Q: A leucine in a helix of the target, a DUF1653 domain-containing protein from Microbacterium, lies among the side chains of a designed nanobody.

The target sequence is: MGLPSGAQGGSHRRREDNMDRVIDPRFESRQVTDDEWLIVDHRYGPNDLRGTVACVYRVEDGVVDVVWLRDLPLAGCYQTVFDVLEDIRRFYVHEEHKHLHAV

The starting binder is: QVQLVESGGGLVQAGGSLRLSCAASGSISRISIMGWYRQAPGKERELVAAIVLQVTVAYYADSVKGRFTISRDNAKNTVYLQMNSLKPEDTAVYYCAALRKSSEEQYWGQGTQVTVSS

The predicted pose of the binder on its target:
Amino acid sequence: MGLPSGAQGGSHRRREDNMDRVIDPRFESRQVTDDEWLIVDHRYGPNDLRGTVACVYRVEDGVVDVVWLRDLPLAGCYQTVFDVLEDIRRFYVHEEHKHLHAV
Amino acid sequence: QVQLVESGGGLVQAGGSLRLSCAASGSISRISIMGWYRQAPGKERELVAAIVLQVTVAYYADSVKGRFTISRDNAKNTVYLQMNSLKPEDTAVYYCAALRKSSEEQYWGQGTQVTVSS
Repeated sequence: MGLPSGAQGGSHRRREDNMDRVIDPRFESRQVTDDEWLIVDHRYGPNDLRGTVACVYRVEDGVVDVVWLRDLPLAGCYQTVFDVLEDIRRFYVHEEHKHLHAV
Repeated sequence: QVQLVESGGGLVQAGGSLRLSCAASGSISRISIMGWYRQAPGKERELVAAIVLQVTVAYYADSVKGRFTISRDNAKNTVYLQMNSLKPEDTAVYYCAALRKSSEEQYWGQGTQVTVSS
């Protein structure tokens, strides 16, 4: 969607509010069973298989494994599905900065 | 380099069942997802069900959850779509699709007609 919310001007807002205006994230986890999730890329439509980035599944408490559907230089094992999602987000933020610099 | 052959379509009354099959052949070693799409006349092709082959994790369109089941035969490069409690709105040409890991290119079968009469 847009750049990550890198608005670093978060000086002293006291109204604690704030986040109801966060742009919908490009990547989201979608739980399909108690122990299985998909990571989807909203750059692709809901009917496009290419939008599935990874399948994440729990192997035991505190351990999830990842089947990557994209060739990403990321780990194959994490503590939670949230950690997988955050690693994907960090990777693509870095890639977006490379694109901006190449212009 | 991937050929997909669907079978199992036909005419069935509402409330009935059909089982579709899709056999994959050719350069299949890096296929990561297979799935079923459908297209009714005048409508866009929509994803019905998909399965991540390495771990056999399946997911579905909301309109078919609880009625359709995608599965695979580990001994063969074949996926199935079991369609139960069929409704007239399920009438469409059903297409098998496959995607290689990291590929932008999807492979398609020729389609099989499913017609559900009321």

Numbering sequentially along each chain, rather than by an antibody scheme, how do they meet?

A: All structures and binding effects here are computed predictions, not measurements. That leucine, target Leu49, touches binder Ile33, Tyr37, Leu47 and Leu99. The binder's CDR2 loop lies against target strands bearing Cys55, Tyr57 and Val67, while CDR3 reaches target Arg50 and the stretch from Trp68 to Asp71.

Q: How would you characterise the impact of Gln54Ala/Glu104Met on the bound state?

A: It is predicted to be essentially unaltered, so the parent sequence stays. In CDR2, Ala54 still touches target Val67. In CDR3, Met104 trades a hydrogen bond to target Tyr44 and polar bonds to Arg50 for packing against Arg50 and Arg70, which may compensate.

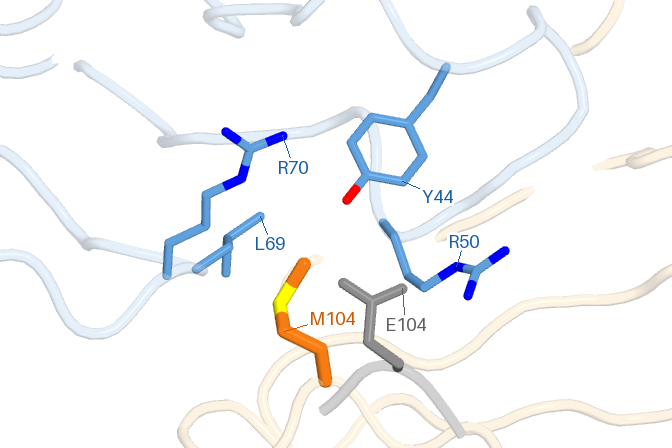
Glu104Met, with the old side chain gray, the new one orange, and target Tyr44, Arg50, Leu69 and Arg70 blue. These views use one predicted model apiece and draw its polar contacts as dashes; only those that persist from model to model count as bonds in the text.

Q: Is this binder improved by Ile33Leu/Gln106Val?

A: It appears so in the predictions, and this becomes the parent sequence. Leu33 in CDR1 keeps the contact with target Leu49, while Val106 in CDR3 rests against target Arg50, which glutamine only grazes. Added nonpolar contact may help, but neither swap is tested alone.

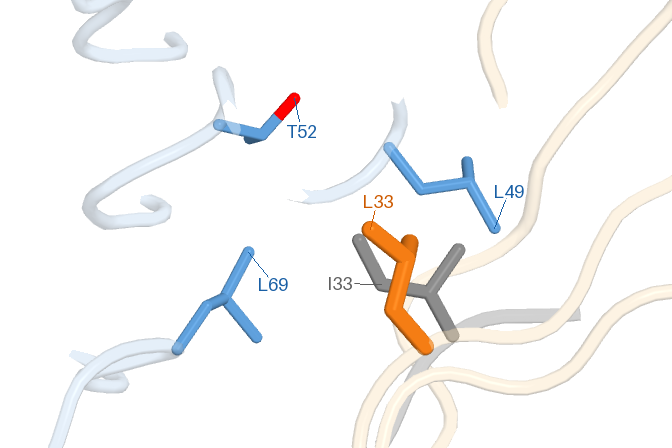
Ile33Leu beside target Leu49, Thr52 and Leu69.

Q: How would Val52Ala/Val57Thr change the binder's engagement with the target?

A: It greatly weakens predicted engagement. In CDR2, Ala52 hardly reaches target Cys55 and Leu69, and Thr57 leaves target Glu36 and Cys55 to hydrogen-bond with Tyr57. The new bond probably cannot repay the lost packing around the cysteine.

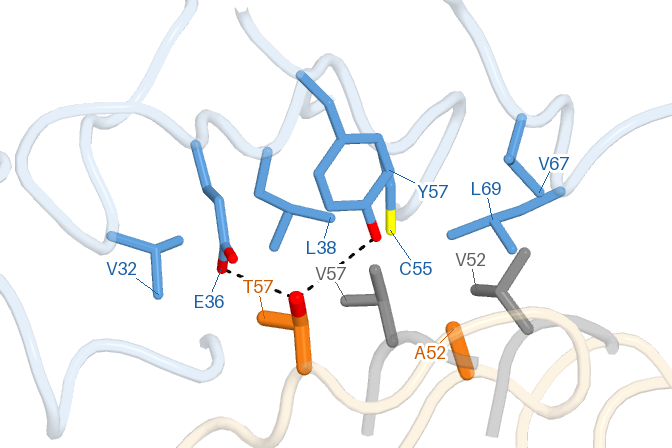
Val52Ala/Val57Thr with target Glu36, Cys55, Tyr57 and Leu69.

Q: Would the binder bind better or worse after Ser32Asn/Val57Ile?

A: Neither, predicted binding is similar. Asn32 in CDR1, like serine, only brushes the target. Ile57 keeps target Glu36 and Cys55 and adds Tyr57, so a slightly larger branched side chain seems to fit without benefit.

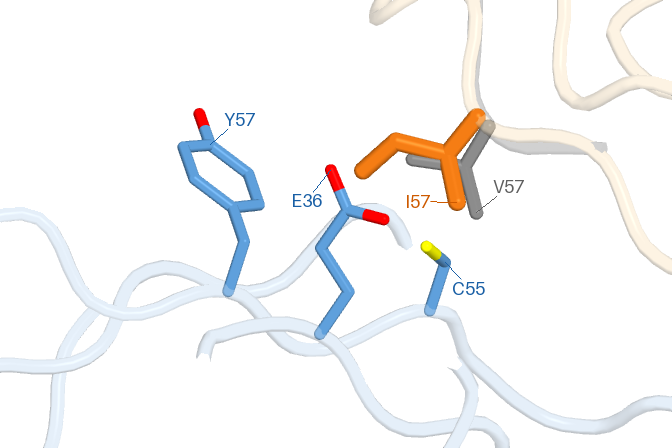
Val57Ile beside target Glu36, Cys55 and Tyr57.

Q: What does Val57Ile/Glu104Leu do to the bound state?

A: Its computed stability hardly changes. Ile57 again adds target Tyr57. Leu104 loses the hydrogen bond to target Tyr44 and the salt bridge that this parent sequence makes with Arg70, but lies against Arg50 and Arg70. The charge appears dispensable.

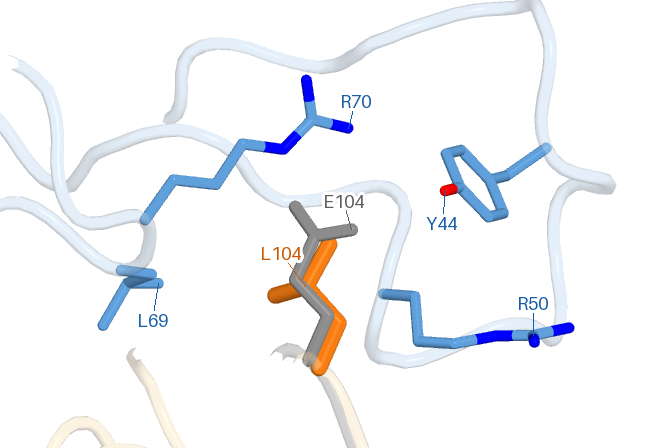
Glu104Leu among target Tyr44, Arg50, Leu69 and Arg70.

Q: Does Ser32Gln/Ala97Met improve the binder?

A: It appears not; predicted binding stays level. Gln32 reaches target Leu69, and Met97 in CDR3 reaches target Leu49. However, binder Val52 loses Leu69 and binder Tyr59 loses its hydrogen bond to target Thr52, perhaps cancelling the gains.

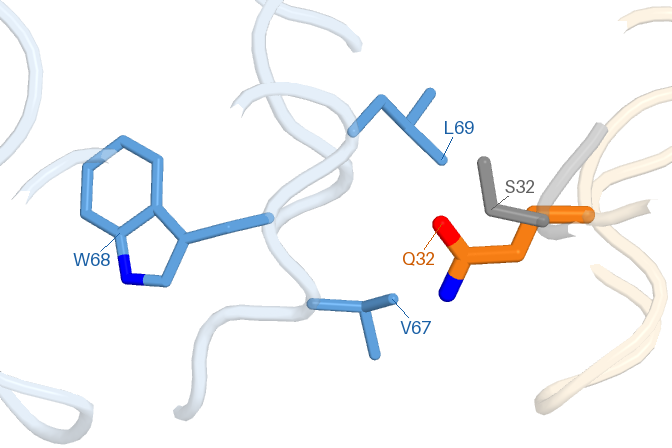
Ser32Gln near target Val67, Trp68 and Leu69.

Q: How would Lys101Ile/Glu104Gln affect engagement?

A: It leaves modelled engagement about unchanged. Ile101 in CDR3 touches target Leu69 instead of Trp68, keeping Arg70 and Asp71. Gln104 exchanges glutamate's contacts for a hydrogen bond to the target's Leu69 backbone. Binder Arg30 also loses its salt bridge to Asp71, suggesting these charge pairs are replaceable.

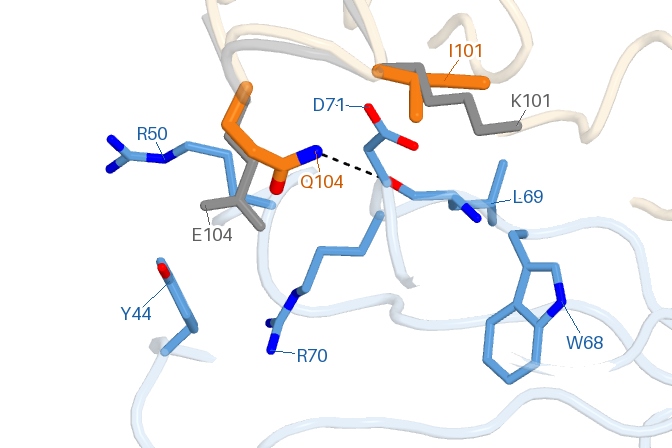
Lys101Ile/Glu104Gln with target Tyr44, Arg50 and Trp68 through Asp71.

Q: Would binding be better or worse after Leu53Pro/Val57Pro?

A: Far worse, by prediction. Binder position 53 has no steady contact either way, but Pro57 loses its hold on target Glu36 and Cys55. Binder Gln54 and Val55 also come away from target Val67. Proline restricts the backbone, so the pair may distort CDR2.

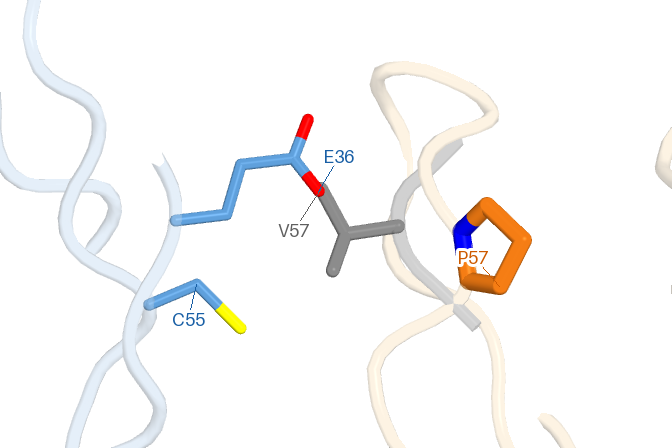
Val57Pro beside target Glu36 and Cys55.

Q: How would you describe the bound state after Ala50Met/Glu104Asp?

A: It is predicted to be about as stable. Met50 in CDR2 packs against target Leu49, which alanine scarcely reaches, but binder Leu47 loses that contact. The shorter Asp104 keeps target Tyr44 and Arg50 while dropping the Arg70 salt bridge.

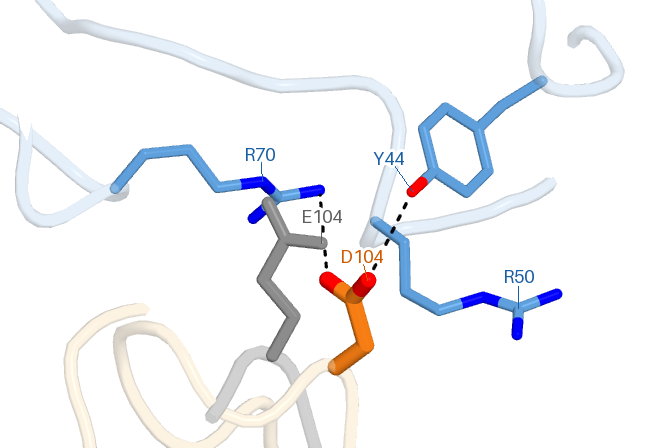
Glu104Asp with target Tyr44, Arg50 and Arg70.

Q: Is the binder improved by Tyr59Asn/Leu99Ile?

A: Apparently not; the prediction barely moves. Asn59 in CDR2 keeps target Leu38 but loses the hydrogen bond to Thr52, and Ile99 in CDR3 still meets target Arg50. Binder Ser102 regains hydrogen bonds to target Leu69 and Asp71, possibly offsetting the loss.

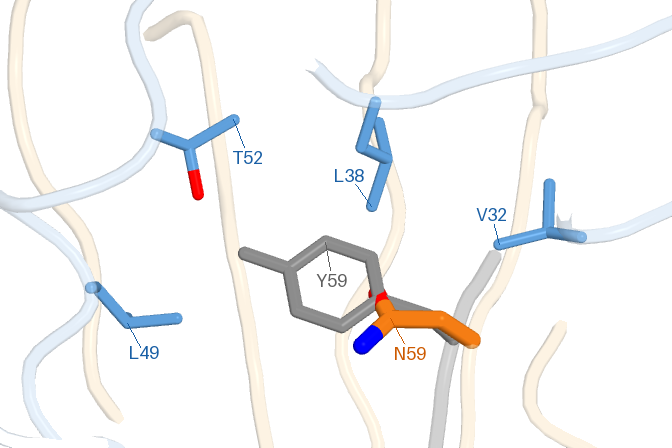
Tyr59Asn among target Val32, Leu38, Leu49 and Thr52.

Q: How would Ser32Asp/Arg100Asp change engagement?

A: It strengthens predicted engagement, giving a new parent sequence. The contacts do not readily explain this: Asp32 only skims target Trp68 and Leu69, and CDR3 position 100 has no steady contact before or after. Binder Leu33 gains target Leu69 and binder Val52 gains Val67, though Lys101 loses packing. Added negative charge might suit the site's arginines.

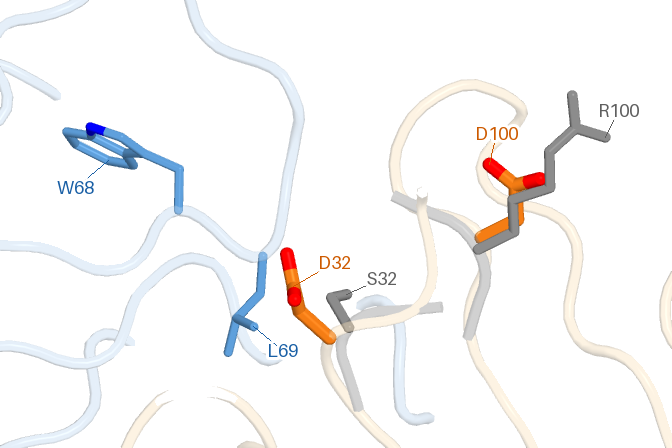
Ser32Asp/Arg100Asp with target Trp68 and Leu69.

Q: Would it bind better or worse after Leu33Val/Val52Leu?

A: Much worse, according to the prediction, which finds no reliable bound arrangement. In the parent sequence, Leu33 touches target Leu49 and Leu69, and Val52 sits against target Cys55, Val67 and Leu69. Leucine may crowd that spot, or valine may fall short at 33.

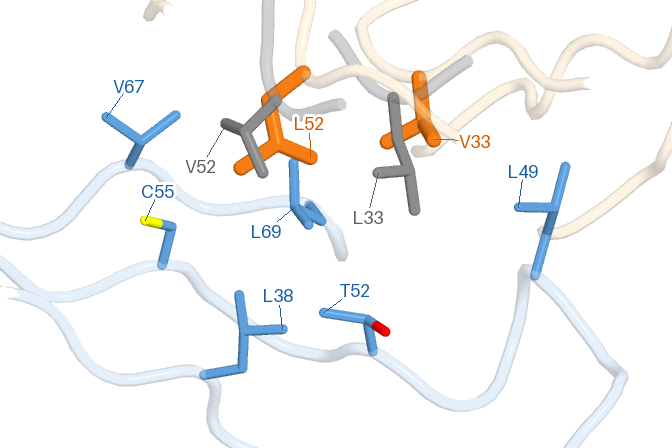
Leu33Val/Val52Leu with target Leu49, Cys55, Val67 and Leu69.

Q: What is the impact of Lys101Arg/Glu104Thr on the bound state?

A: Little is predicted. Arg101 gives up a hydrogen bond to the target's Trp68 backbone but forms a salt bridge and a backbone hydrogen bond with Asp71. Thr104 is marginal, as glutamate now is. Competition from water may limit what the new bonds are worth.

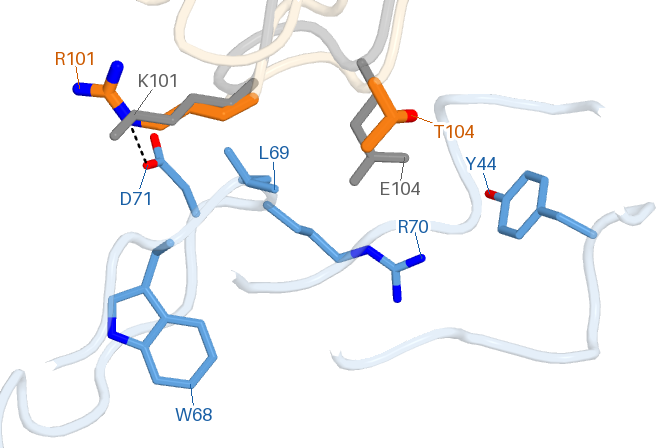
Lys101Arg/Glu104Thr near target Tyr44 and Trp68 through Asp71.

Q: Is Val52Asn/Leu99Trp an improvement?

A: It appears not; predicted binding worsens sharply, and the binder cannot be placed with confidence. Asn52 puts a polar group where valine meets target Cys55, Val67 and Leu69, while Trp99 adds bulk where leucine meets target Leu49 and Arg50. Either could be responsible.

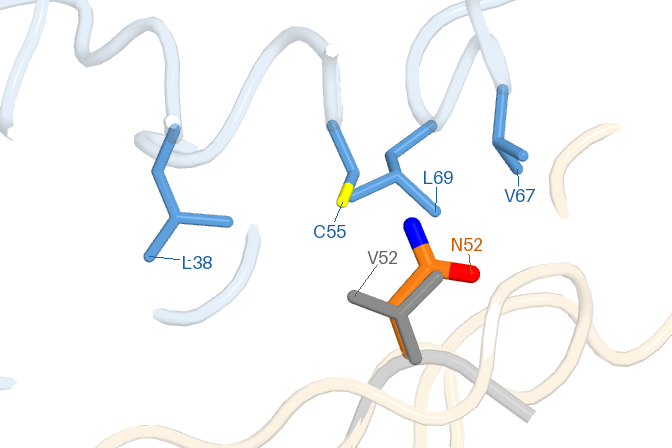
Val52Asn laid onto the parent sequence's pose, with target Leu38, Cys55, Val67 and Leu69.

Q: What would Val57Ile/Leu99Val do to engagement?

A: It is expected to stay much the same. Ile57 holds target Glu36 and Cys55 as valine does. The smaller Val99 releases target Arg50 but keeps Leu49, so modest trimming there seems tolerated.

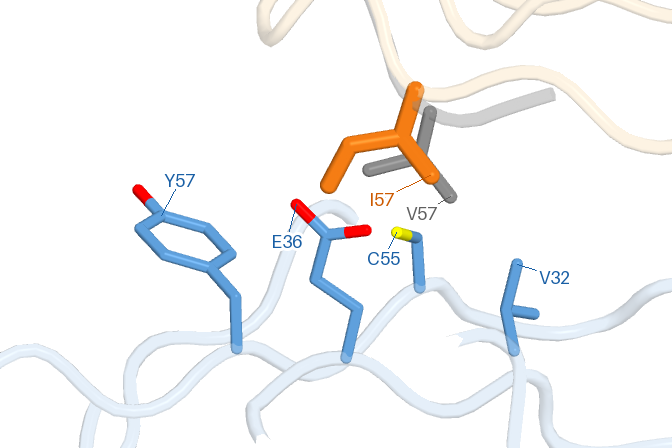
Val57Ile among target Val32, Glu36, Cys55 and Tyr57.

Q: Is binding better or worse with Leu33Ile/Ala50Thr?

A: Neither, it is computed to be similar. Ile33 keeps target Leu49 and Leu69 and adds Thr52, while Thr50, like alanine, hardly meets Leu49. That isoleucine returns harmlessly hints that Val106 matters in the earlier gain, though the background differs.

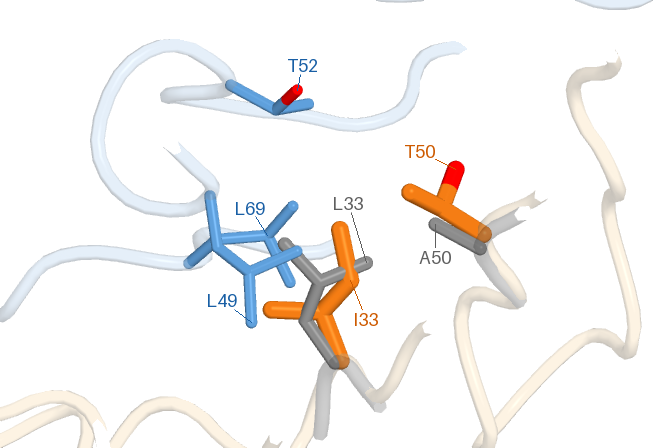
Leu33Ile/Ala50Thr beside target Leu49, Thr52 and Leu69.

Q: How would you characterise the bound state with Leu33Gly/Ala98Asp?

A: It is predicted to be strongly destabilised. Gly33 has no side chain to cover target Leu49 and Leu69, and Asp98 in CDR3 loses alanine's faint touch on Leu49. Binder framework residues Tyr37 and Leu47 also lose their hydrogen bonds to target Asn47, suggesting the disturbance spreads.

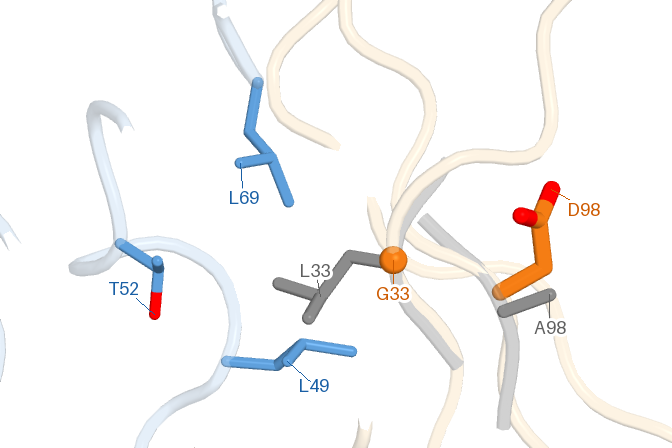
Leu33Gly/Ala98Asp with target Leu49, Thr52 and Leu69.

Q: Is the binder improved by Asp32Ser/Ser103Thr?

A: It appears not; the predicted result is about the same. Binder position 32 stays peripheral, and 103 in CDR3 still makes no steady contact. This trial points toward Asp100 as the more useful of the two added aspartates, without isolating it.

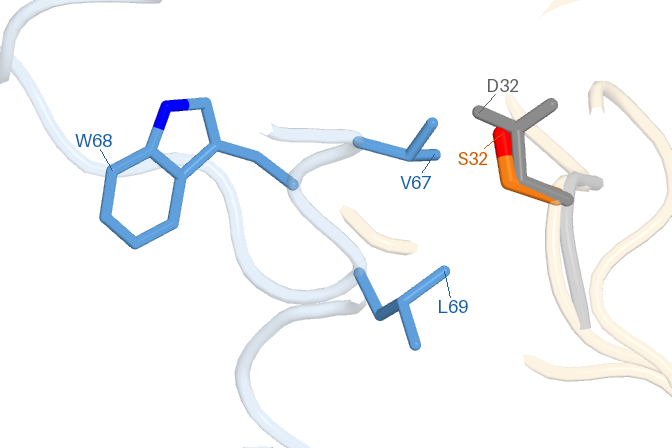
Asp32Ser near target Val67, Trp68 and Leu69.

Q: Which design comes out best overall?

A: The one carrying Ser32Asp/Ile33Leu/Arg100Asp/Gln106Val, which is predicted to bind better than the start and has a confidently modelled interface.

Its sequence is: QVQLVESGGGLVQAGGSLRLSCAASGSISRIDLMGWYRQAPGKERELVAAIVLQVTVAYYADSVKGRFTISRDNAKNTVYLQMNSLKPEDTAVYYCAALDKSSEEVYWGQGTQVTVSS

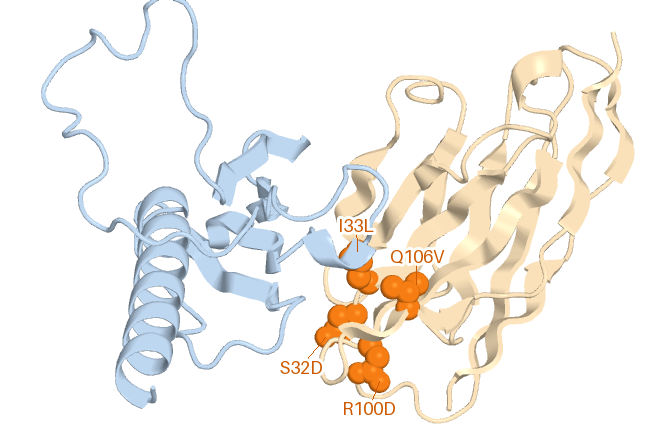
The final complex, with the target pale blue, the binder pale orange and the side chains that differ from the start as orange spheres.

Q: What does this target want from a binder?

A: The predictions favor closely fitted aliphatic side chains over target Leu49, Cys55, Val67 and Leu69. On the binder, that means leucine or isoleucine at 33, valine at 52, valine or isoleucine at 57, and any of the three at 99. Binder Tyr37 and Leu47 hold target Asn47 and Leu49, although neither is varied.

They also favor Val106 against target Arg50 and aspartate at binder 100, perhaps also at 32, though each arrives paired with another swap. Binder positions 101 and 104 accept varied chemistry, and extra polar bonds there bring no predicted gain. The changes to avoid, all judged from paired swaps, are a smaller, larger or polar residue at 52, prolines in CDR2, shrinking 33, aspartate at 98 and tryptophan at 99.